# Editing a minibinder against a Bacillaceae cell wall carboxypeptidase

The target, a cell wall carboxypeptidase from Bacillaceae (possibly one domain of it): MTSVTTTCRDLAELLPAAQTACRLLFQECYKAGIKNIFITETYRSQARQHYLYAQGRTRPGKIVTWTLKSNHKSRLAWDIAVGPPQSLYDIT

The starting design, an 88-residue minibinder: QEEFLFSFTVHDSNGNEYLFVIRKTKDGKIKLYMQINGGEELEFEPITPEKNLKFTADEIKEALKNPNPKAFFKLNEILNRFKKYLEQ

Predicted structure:
């Protein structure tokens, strides 16, 4: 991962404890009937965090983050999305 | 005094961002925190479905004051199972 504009979604880029936690989260979601979930980002460099923070501030676009401090550089954080028709917190 | 273990962020279809942070105390207790859209990080305790089956009407009304009550109950079930696994 060398470009600040490239999104890393590879689970292997997380530390082993986070990989295990992420797999467990997905397993529990599947047990609960939430199957349209997917990883949107794993590792994020500090440089990429600054790049994202600048969007909607010094770069054009809408704001996508509210912090320059990201847990993603520690390889202990990941992002997921839940697509329609379900989300982790909306069961209708 | 709490050790950061990991975090994850959930993005919903309405553009909301839910950050979950998992920390561990020195005596091994797992603590869960949530932040919505960059707001204040607040500790919470997941509610199990079995404990909620006997709620009175007033208790149900109180639980539904949460901005996303249905999602909150579903997520609480998932997070409770997750927490129990981590505390083994």
């Amino acid at each position: 991962m060398t470009s600040v504009t490239t999104t890393c979604r590879d689970l292997a880029e997380l530390l082993p404890a986070a990989q295990t936690a992420c797999r467990l989260l997905f397993q529990e979601c599947y047990k609960a009937g939430i199957k349209n979930i997917f990883i949107t980002e794993t590792y994020r460099s500090q440089a990429r965090q600054h790049y994202l923070y600048a969007q909607g501030r010094t770069r054009p676009g809408k704001i996508v983050t509210w912090t320059l401090k990201s847990n993603h550089k520690s390889r202990l954080a990941w992002d997921i999305a839940v697509g329609p028709p379900q989300s982790l917190y909306d069961i209708t | 005094q709490e050790e950061f273990l990991f975090s994850f962020t959930v993005h919903d279809s309405n553009g909301n961002e839910y950050l979950f942070v998992i920390r561990k105390t020195k005596d091994g207790k797992i603590k869960l925190y949530m932040q919505i859209n960059g707001g204040e990080e607040l500790e919470f305790e997941p509610i199990t479905p079995e404990k909620n089956l006997k709620f009175t009407a007033d208790e149900i009304k109180e639980a539904l004051k949460n901005p996303n009550p249905k999602a909150f109950f579903k997520l609480n079930e998932i997070l409770n199972r997750f927490k129990k696994y981590l505390e083994q």

The binder's first strand lies alongside a target strand, making backbone hydrogen bonds with target Leu76, Trp78 and Ile80. From that strand, binder Phe6 and Phe8 cover a hydrophobic patch around target Trp78. The binder's second helix rests against the target helix carrying Leu24, Glu28, Cys29 and Ala32, and further contacts reach the target loop around Tyr89.

All structures and binding changes here are computed predictions, not laboratory measurements. Each mutant is made by editing the incumbent, the best binder so far, and is compared with it.

## 1. Ser13 to Pro, Ile78 to Val

Changing loop residue Ser13 to Pro and second-helix Ile78 to Val gives a better predicted binder. The serine has no steady partner, whereas proline nestles against target Val82, Gly83 and Pro84. The smaller valine keeps target Cys29 and trades Ala32 for Glu28. Elsewhere, binder Lys54 and Phe55 pick up target Thr92, and binder Ile60 replaces Tyr18 against target Tyr89. A broader hold on the target loop may explain the gain, though neither edit is isolated. Both carry forward in the new incumbent.

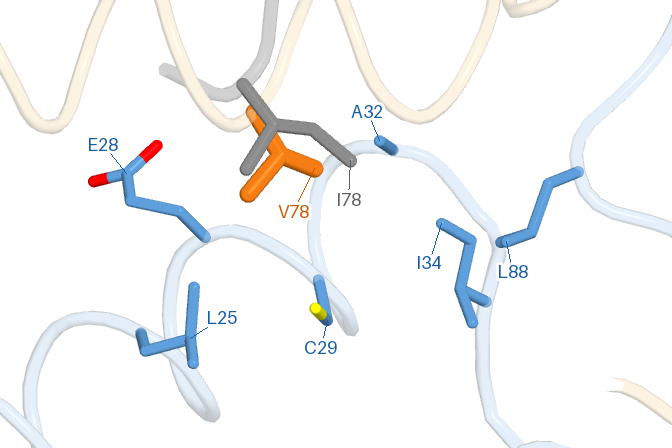
Binder Ile78 (old side chain, gray) to Val (new, orange), with target residues including Glu28, Cys29 and Ala32 in blue. In every panel, a dashed line is a polar contact in that particular model; the text counts only contacts that most of the models share.

## 2. Phe6 to Ile, Pro13 to Lys, Lys74 to Phe, Leu75 to Ala

Computed binding goes down with these edits. Ile6 keeps target Trp78 but loses Ala21 and Leu76, and Lys13 gives up most of proline's packing. On the second helix, Phe74 reaches target Leu25 and Cys29 instead of Ile34, while Ala75 loses target Leu88. The binder shifts position, and no single edit can be blamed.

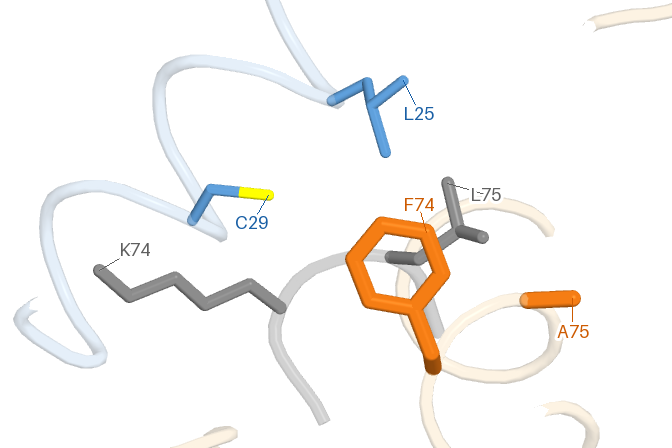
Lys74 to Phe and Leu75 to Ala near target Leu25 and Cys29, with the old binder overlaid on the new pose.

## 3. His11 to Val, Asp12 to Val, Pro13 to Ser, Phe73 to Tyr

Predicted binding holds level, so the incumbent stays. Val11 preserves the backbone bonds to target Ile80 and Val82, Val12 gains target Leu88, and Tyr73 still meets target Asp90. Proline's packing and the contacts with target Thr92 fade, suggesting that they are dispensable or that other edits compensate.

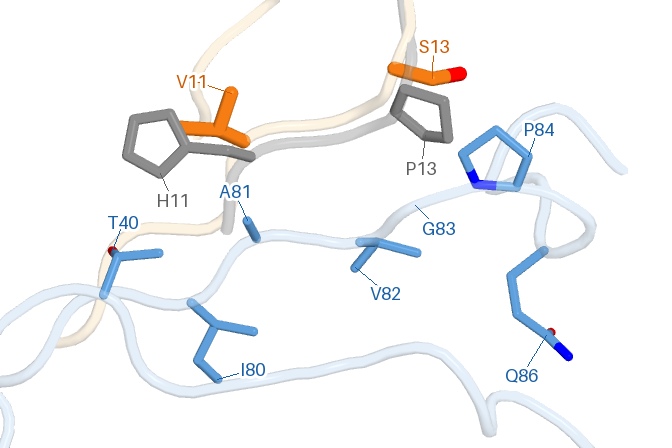
His11 to Val and Pro13 to Ser beside target Ile80 through Pro84.

## 4. Asn16 to Met, Phe82 to Tyr

This mutant is about as good a predicted binder as the incumbent and is set aside. On the second helix, Tyr82 keeps target Ala21 and Leu24, adds Leu25 and hydrogen-bonds to the Ala21 backbone. The cost of stripping water from its hydroxyl may cancel that benefit. Second-strand Met16 finds no lasting partner.

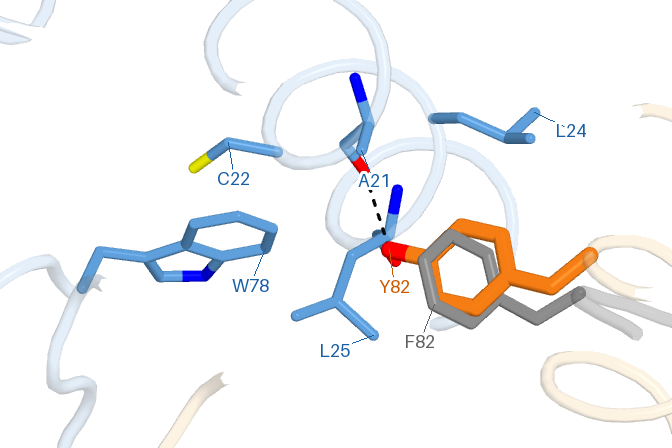
Phe82 to Tyr among target Ala21, Leu24 and Leu25.

## 5. Ala57 to Ile, Ile60 to Val

These first-helix edits leave computed binding essentially unchanged, and neither is kept. Position 57 only grazes target Ile91 with either side chain, and Val60 meets target Tyr89 and Ile91 just as isoleucine does.

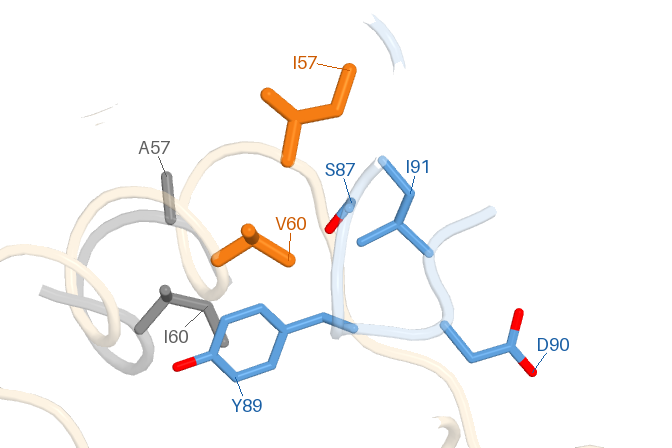
Ala57 to Ile and Ile60 to Val near target Tyr89 and Ile91.

## 6. Phe6 to Leu, Ser7 to Phe

The result of this first-strand pair is a predicted loss. Phe7 keeps the backbone pairing and lies against target Asn71 and Ala77, but cannot make serine's hydrogen bond to Asn71. Leu6 exchanges target Ala21 for Ala18, and binder Phe4 comes away from target Asn71 and Leu76. A bulky ring at position 7 may pry up this end of the strand.

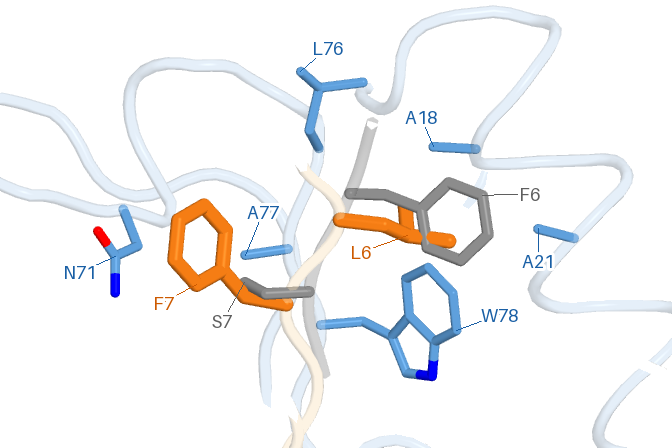
Phe6 to Leu and Ser7 to Phe with target Asn71, Leu76 and Trp78.

## 7. Lys54 to Arg, Arg81 to Lys

Swapping these positive side chains makes no clear difference to predicted binding, and the incumbent remains. Loop residue 54 still touches target Thr92. On the second helix, Lys81 stays against target Glu28 without arginine's salt bridge, which suggests that the bridge is not essential.

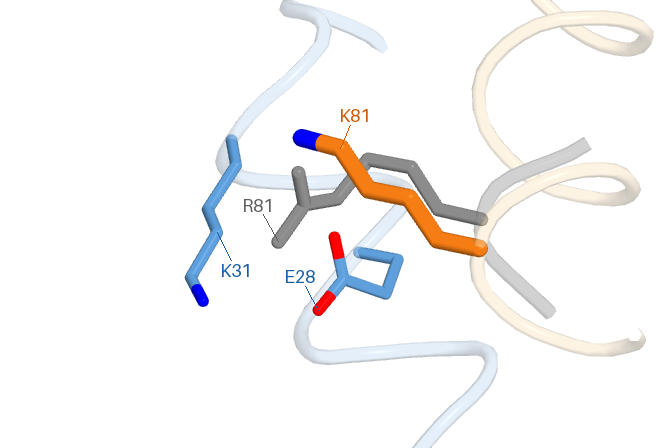
Arg81 to Lys beside target Glu28 and Lys31.

## 8. Phe4 to Gln, Leu5 to Ile

Computed binding stays about where it is, so these first-strand edits are dropped. Gln4 replaces ring packing against target Asn71 and Leu76 with a hydrogen bond to Asn71, apparently an even trade. Position 5 only brushes target Leu76 either way.

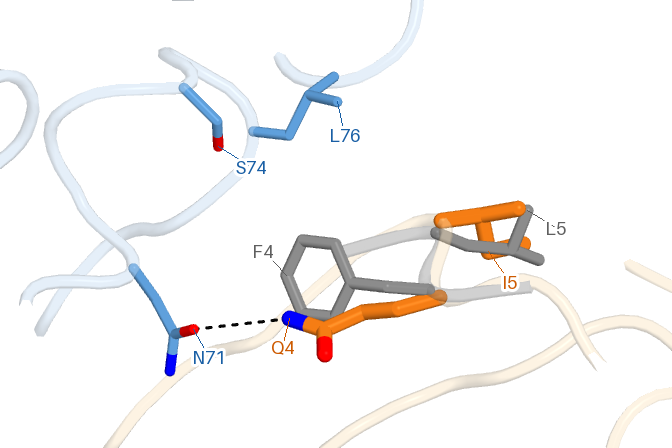
Phe4 to Gln and Leu5 to Ile near target Asn71, Ser74 and Leu76.

## 9. Phe6 to Ile, Asp12 to Glu, Lys54 to Arg, Phe55 to Tyr

The prediction is a tie, which leaves the incumbent in place. Ile6 retains only target Trp78, but the longer Glu12 hydrogen-bonds to the backbone of target Leu88. Loop residues Arg54 and Tyr55 add target Asp90 while keeping Thr92. These additions may offset thinner packing at position 6.

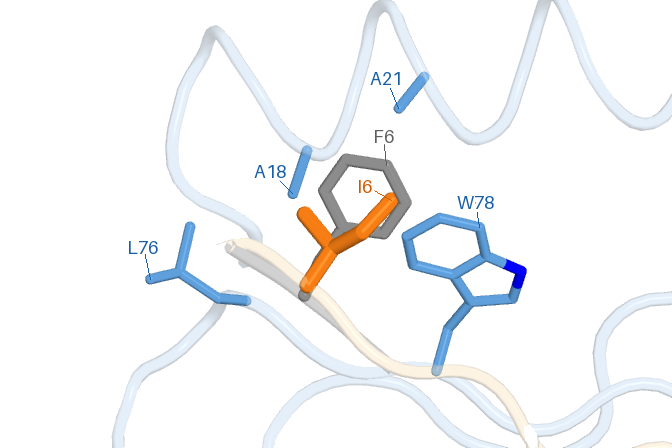
Phe6 to Ile with target Ala18, Ala21, Leu76 and Trp78.

## 10. Phe8 to Tyr, Lys74 to Trp

This mutant is a poorer predicted binder. The immediate partners are unchanged: target Leu25 and Trp78 for position 8, and target Ile34 for position 74. Yet the binder moves, its Lys54 and Phe55 leaving target Thr92 and its Ile60 leaving target Tyr89. A hydroxyl in the hydrophobic patch or tryptophan's bulk could be responsible.

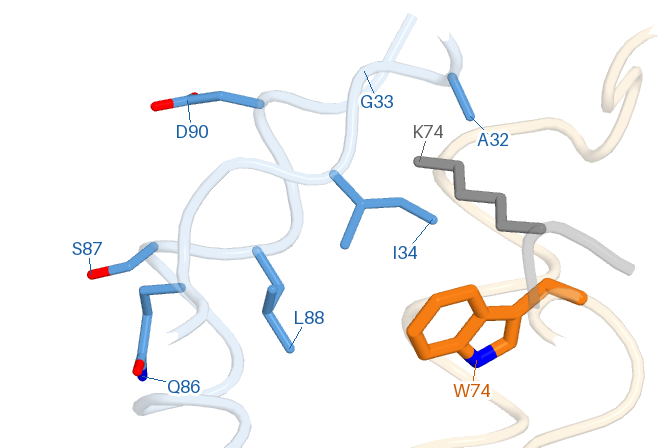
Lys74 to Trp near target Ala32, Ile34 and Leu88.

## 11. Phe8 to Leu, Phe73 to Leu, Lys74 to Glu, Glu77 to Val

Together these edits bring a predicted loss. Leu8 keeps the ring's partners and adds target Ile80, so the trouble more likely lies in the second helix. There Leu73 loses target Asp90, Glu74 scarcely reaches target Ile34, and Val77 makes no stable contact. The binder also lets go of target Thr92.

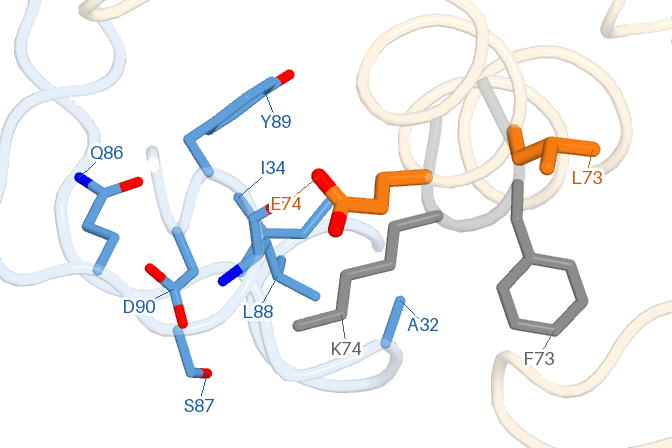
Phe73 to Leu and Lys74 to Glu with target Ile34, Leu88 and Asp90.

## 12. Asp12 to Asn, Gly38 to Ala, Phe72 to Tyr, Arg81 to Glu

Computed binding falls. Glu81 puts a negative charge beside target Glu28, plausibly turning arginine's attraction into repulsion, and loop residue Tyr72 loses phenylalanine's contact with target Tyr89. Positions 12 and 38 have little contact to lose. The pose changes, and binder Ser7 and Thr9 lose their hydrogen bonds to target Asn71 and Asp79.

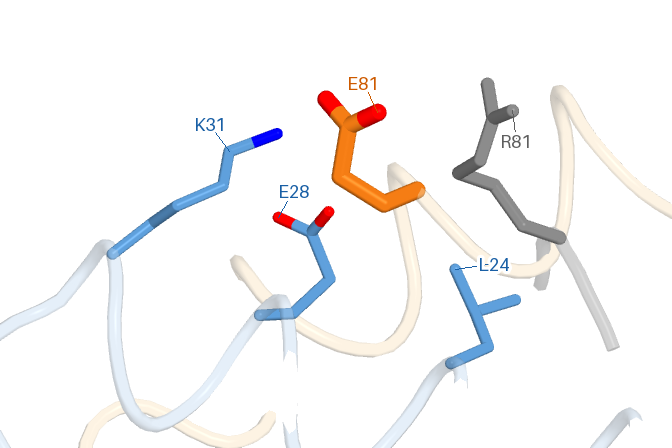
Arg81 to Glu near target Leu24, Glu28 and Lys31, with the old binder superimposed on the new pose.

## 13. Phe4 to Glu, Phe6 to Leu, Lys54 to Leu, Leu64 to Phe

A poorer predicted binder results from this set. Glu4 hydrogen-bonds to target Asn71 but gives up Leu76, and Leu6 no longer reaches target Trp78. Leu54 loses target Thr92, and first-helix Phe64 loses target Tyr89. The binder settles differently, perhaps because its holds on the strand and the loop loosen together.

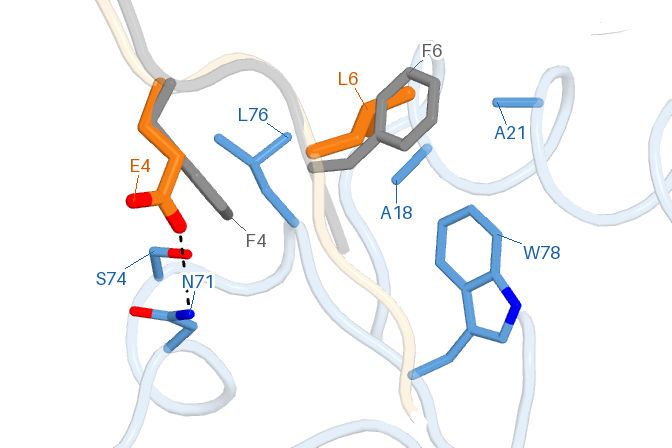
Phe4 to Glu and Phe6 to Leu beside target Asn71, Leu76 and Trp78.

## 14. Phe72 to Leu, Phe73 to Lys, Lys74 to Leu, Arg81 to Gln

These edits in and just before the second helix lower computed binding. Removing the rings at 72 and 73 ends their packing against target Tyr89 and Asp90. Leu74 still meets target Ile34, but neutral Gln81 only skims target Glu28. The binder shifts and releases target Thr92, so the cost may be spread over several positions.

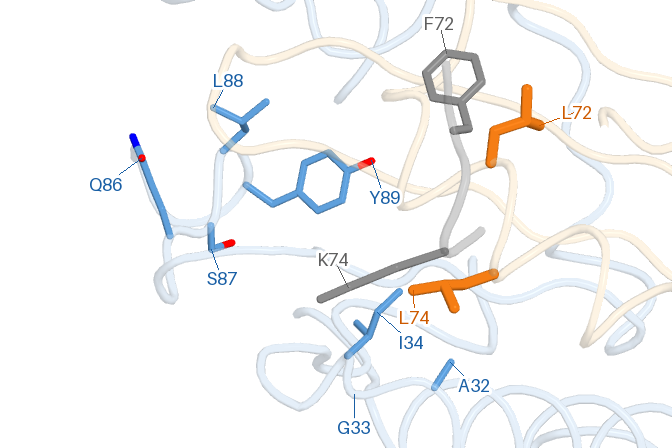
Phe72 to Leu and Lys74 to Leu with target Ile34, Leu88 and Tyr89.

## 15. Ser7 to Tyr, Asp12 to Ile, Ala57 to Arg, Ile60 to Met

The outcome is a predicted loss. Tyr7 keeps a hydrogen bond to target Asn71, but binder Phe4 loses that same partner, hinting that size matters at position 7. Ile12 remains marginal. Arg57 and Met60 lack steady contacts, so isoleucine's packing against target Tyr89 and Ile91 disappears, which may also contribute.

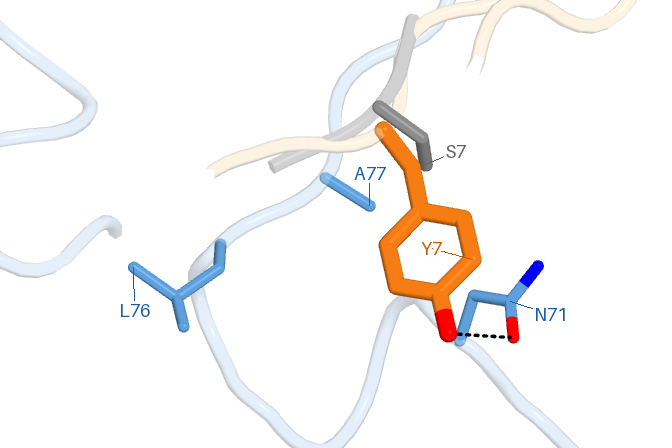
Ser7 to Tyr beside target Asn71, Leu76 and Ala77.

## 16. Val10 to Ile, Thr25 to Asp, Pro49 to Ile, Tyr85 to Glu

Computed binding goes up, and all four edits enter the new incumbent. First-strand Ile10 meets target Ile80 as valine does, perhaps filling the space better. Second-strand position 25 and loop position 49 make no steady target contact before or after. Second-helix Glu85 keeps target Leu24 but sits near the like charge of Glu28, so the edited residues' contacts do not explain the gain. The benefit may be indirect: binder Asp12, Asn14 and Phe82 now engage target Leu88, Tyr89 and Leu25, respectively.

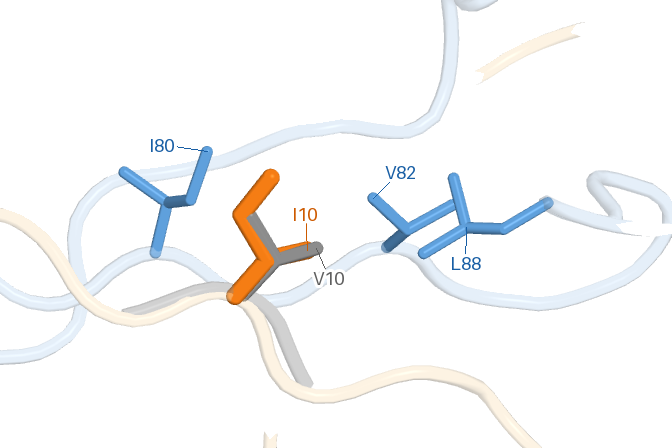
Val10 to Ile with target Ile80, Val82 and Leu88.

## 17. Leu5 to Tyr, Ser7 to Tyr, His11 to Tyr, Leu53 to Glu

This mutant is a far poorer predicted binder. Tyr11 loses histidine's backbone bonds to target Ile80 and Val82. Tyr7 packs against target Asn71 without serine's hydrogen bond, and binder Phe4 detaches. Positions 5 and 53 contribute little contact in either design. The strand seems to loosen at both ends, which could explain the size of the drop.

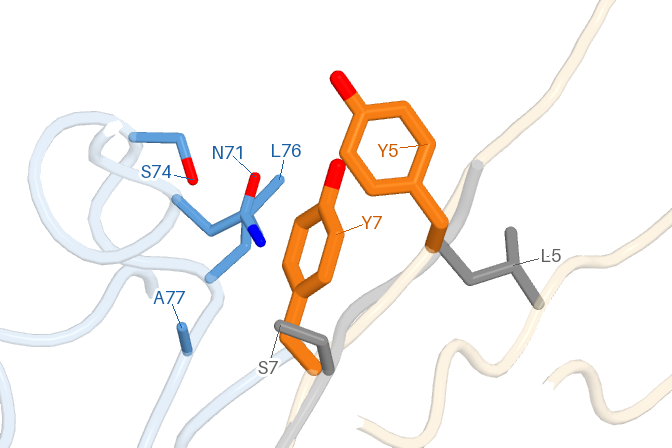
Leu5 to Tyr and Ser7 to Tyr near target Asn71, Leu76 and Ala77.

## 18. Glu77 to Lys, Val78 to Trp

With this second-helix pair, computed binding drops sharply. Lys77 loses glutamate's contact with target Ala32. The binder's new tryptophan keeps target Glu28 but reaches Leu25 instead of Cys29, and is probably too large for valine's place between the helices. The binder is displaced, and its Asp12, Asn14 and Tyr18 lose their hold on target Leu88 and Tyr89.

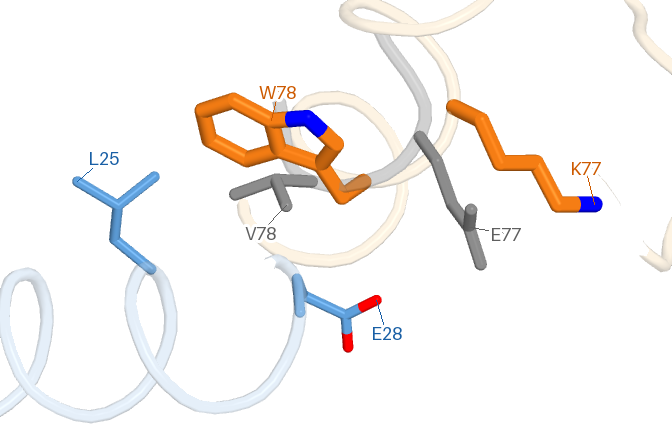
Glu77 to Lys and Val78 to Trp near target Leu25 and Glu28, with the old binder aligned to the new pose.

## 19. His11 to Gln, Gly38 to Val, Phe72 to Tyr, Leu86 to Asp

A large predicted loss follows these edits. Gln11 preserves the strand pairing and Val38 gives up only a glancing touch on target Trp66, making the other edits likelier causes. Tyr72 loses target Tyr89, and charged Asp86, near the end of the second helix, abandons leucine's hydrophobic contact with target Leu24. The binder also changes position.

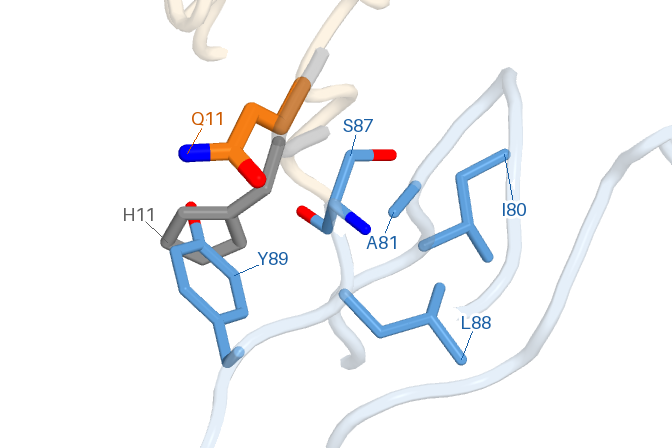
His11 to Gln with target Ile80, Ala81 and Tyr89.

## The final design and what this target wants

The best design is mutant 16, a far better predicted binder than the start, with a confidently modelled interface. It carries Val10 to Ile, Ser13 to Pro, Thr25 to Asp, Pro49 to Ile, Ile78 to Val and Tyr85 to Glu.

Its sequence: QEEFLFSFTIHDPNGNEYLFVIRKDKDGKIKLYMQINGGEELEFEPITIEKNLKFTADEIKEALKNPNPKAFFKLNEVLNRFKKELEQ

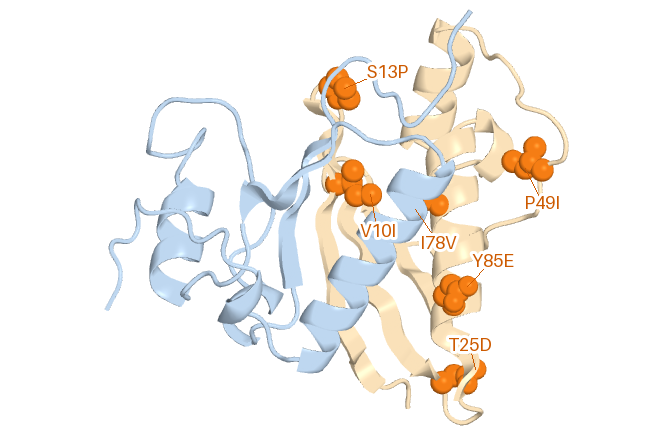
The final complex, with the target pale blue, the binder pale orange and side chains that differ from the start as orange spheres.

The predictions favor a first strand paired along target Leu76 to Val82. It carries hydrophobic side chains at binder positions 6, 8 and 10, and small polar Ser7 and Thr9 for target Asn71 and Asp79. Every mutant with an aromatic ring at position 7 fares worse, whereas position 4 appears to tolerate glutamine.

Against the target helix, they favor compact valine at binder position 78 and hydrophobic side chains at 82 and 86. Arginine or lysine at 81 suits target Glu28. Tryptophan at 78, an acid at 81 or 86, and every replacement tried for binder Lys74 accompany predicted losses, although an acid at 85 is accommodated.

Along the target loop from Gly83 to Thr92, the favored design offers Pro13, a branched hydrophobic residue at 60 and Phe72, whose tested replacements all lose target Tyr89. Because the edits come in groups, these preferences are inferences. The most consistent warning concerns overall fit: every mutant that shifts the binder's pose is a poorer predicted binder, so the predictions favor side chains that fill the available space while leaving the strand and helix seated.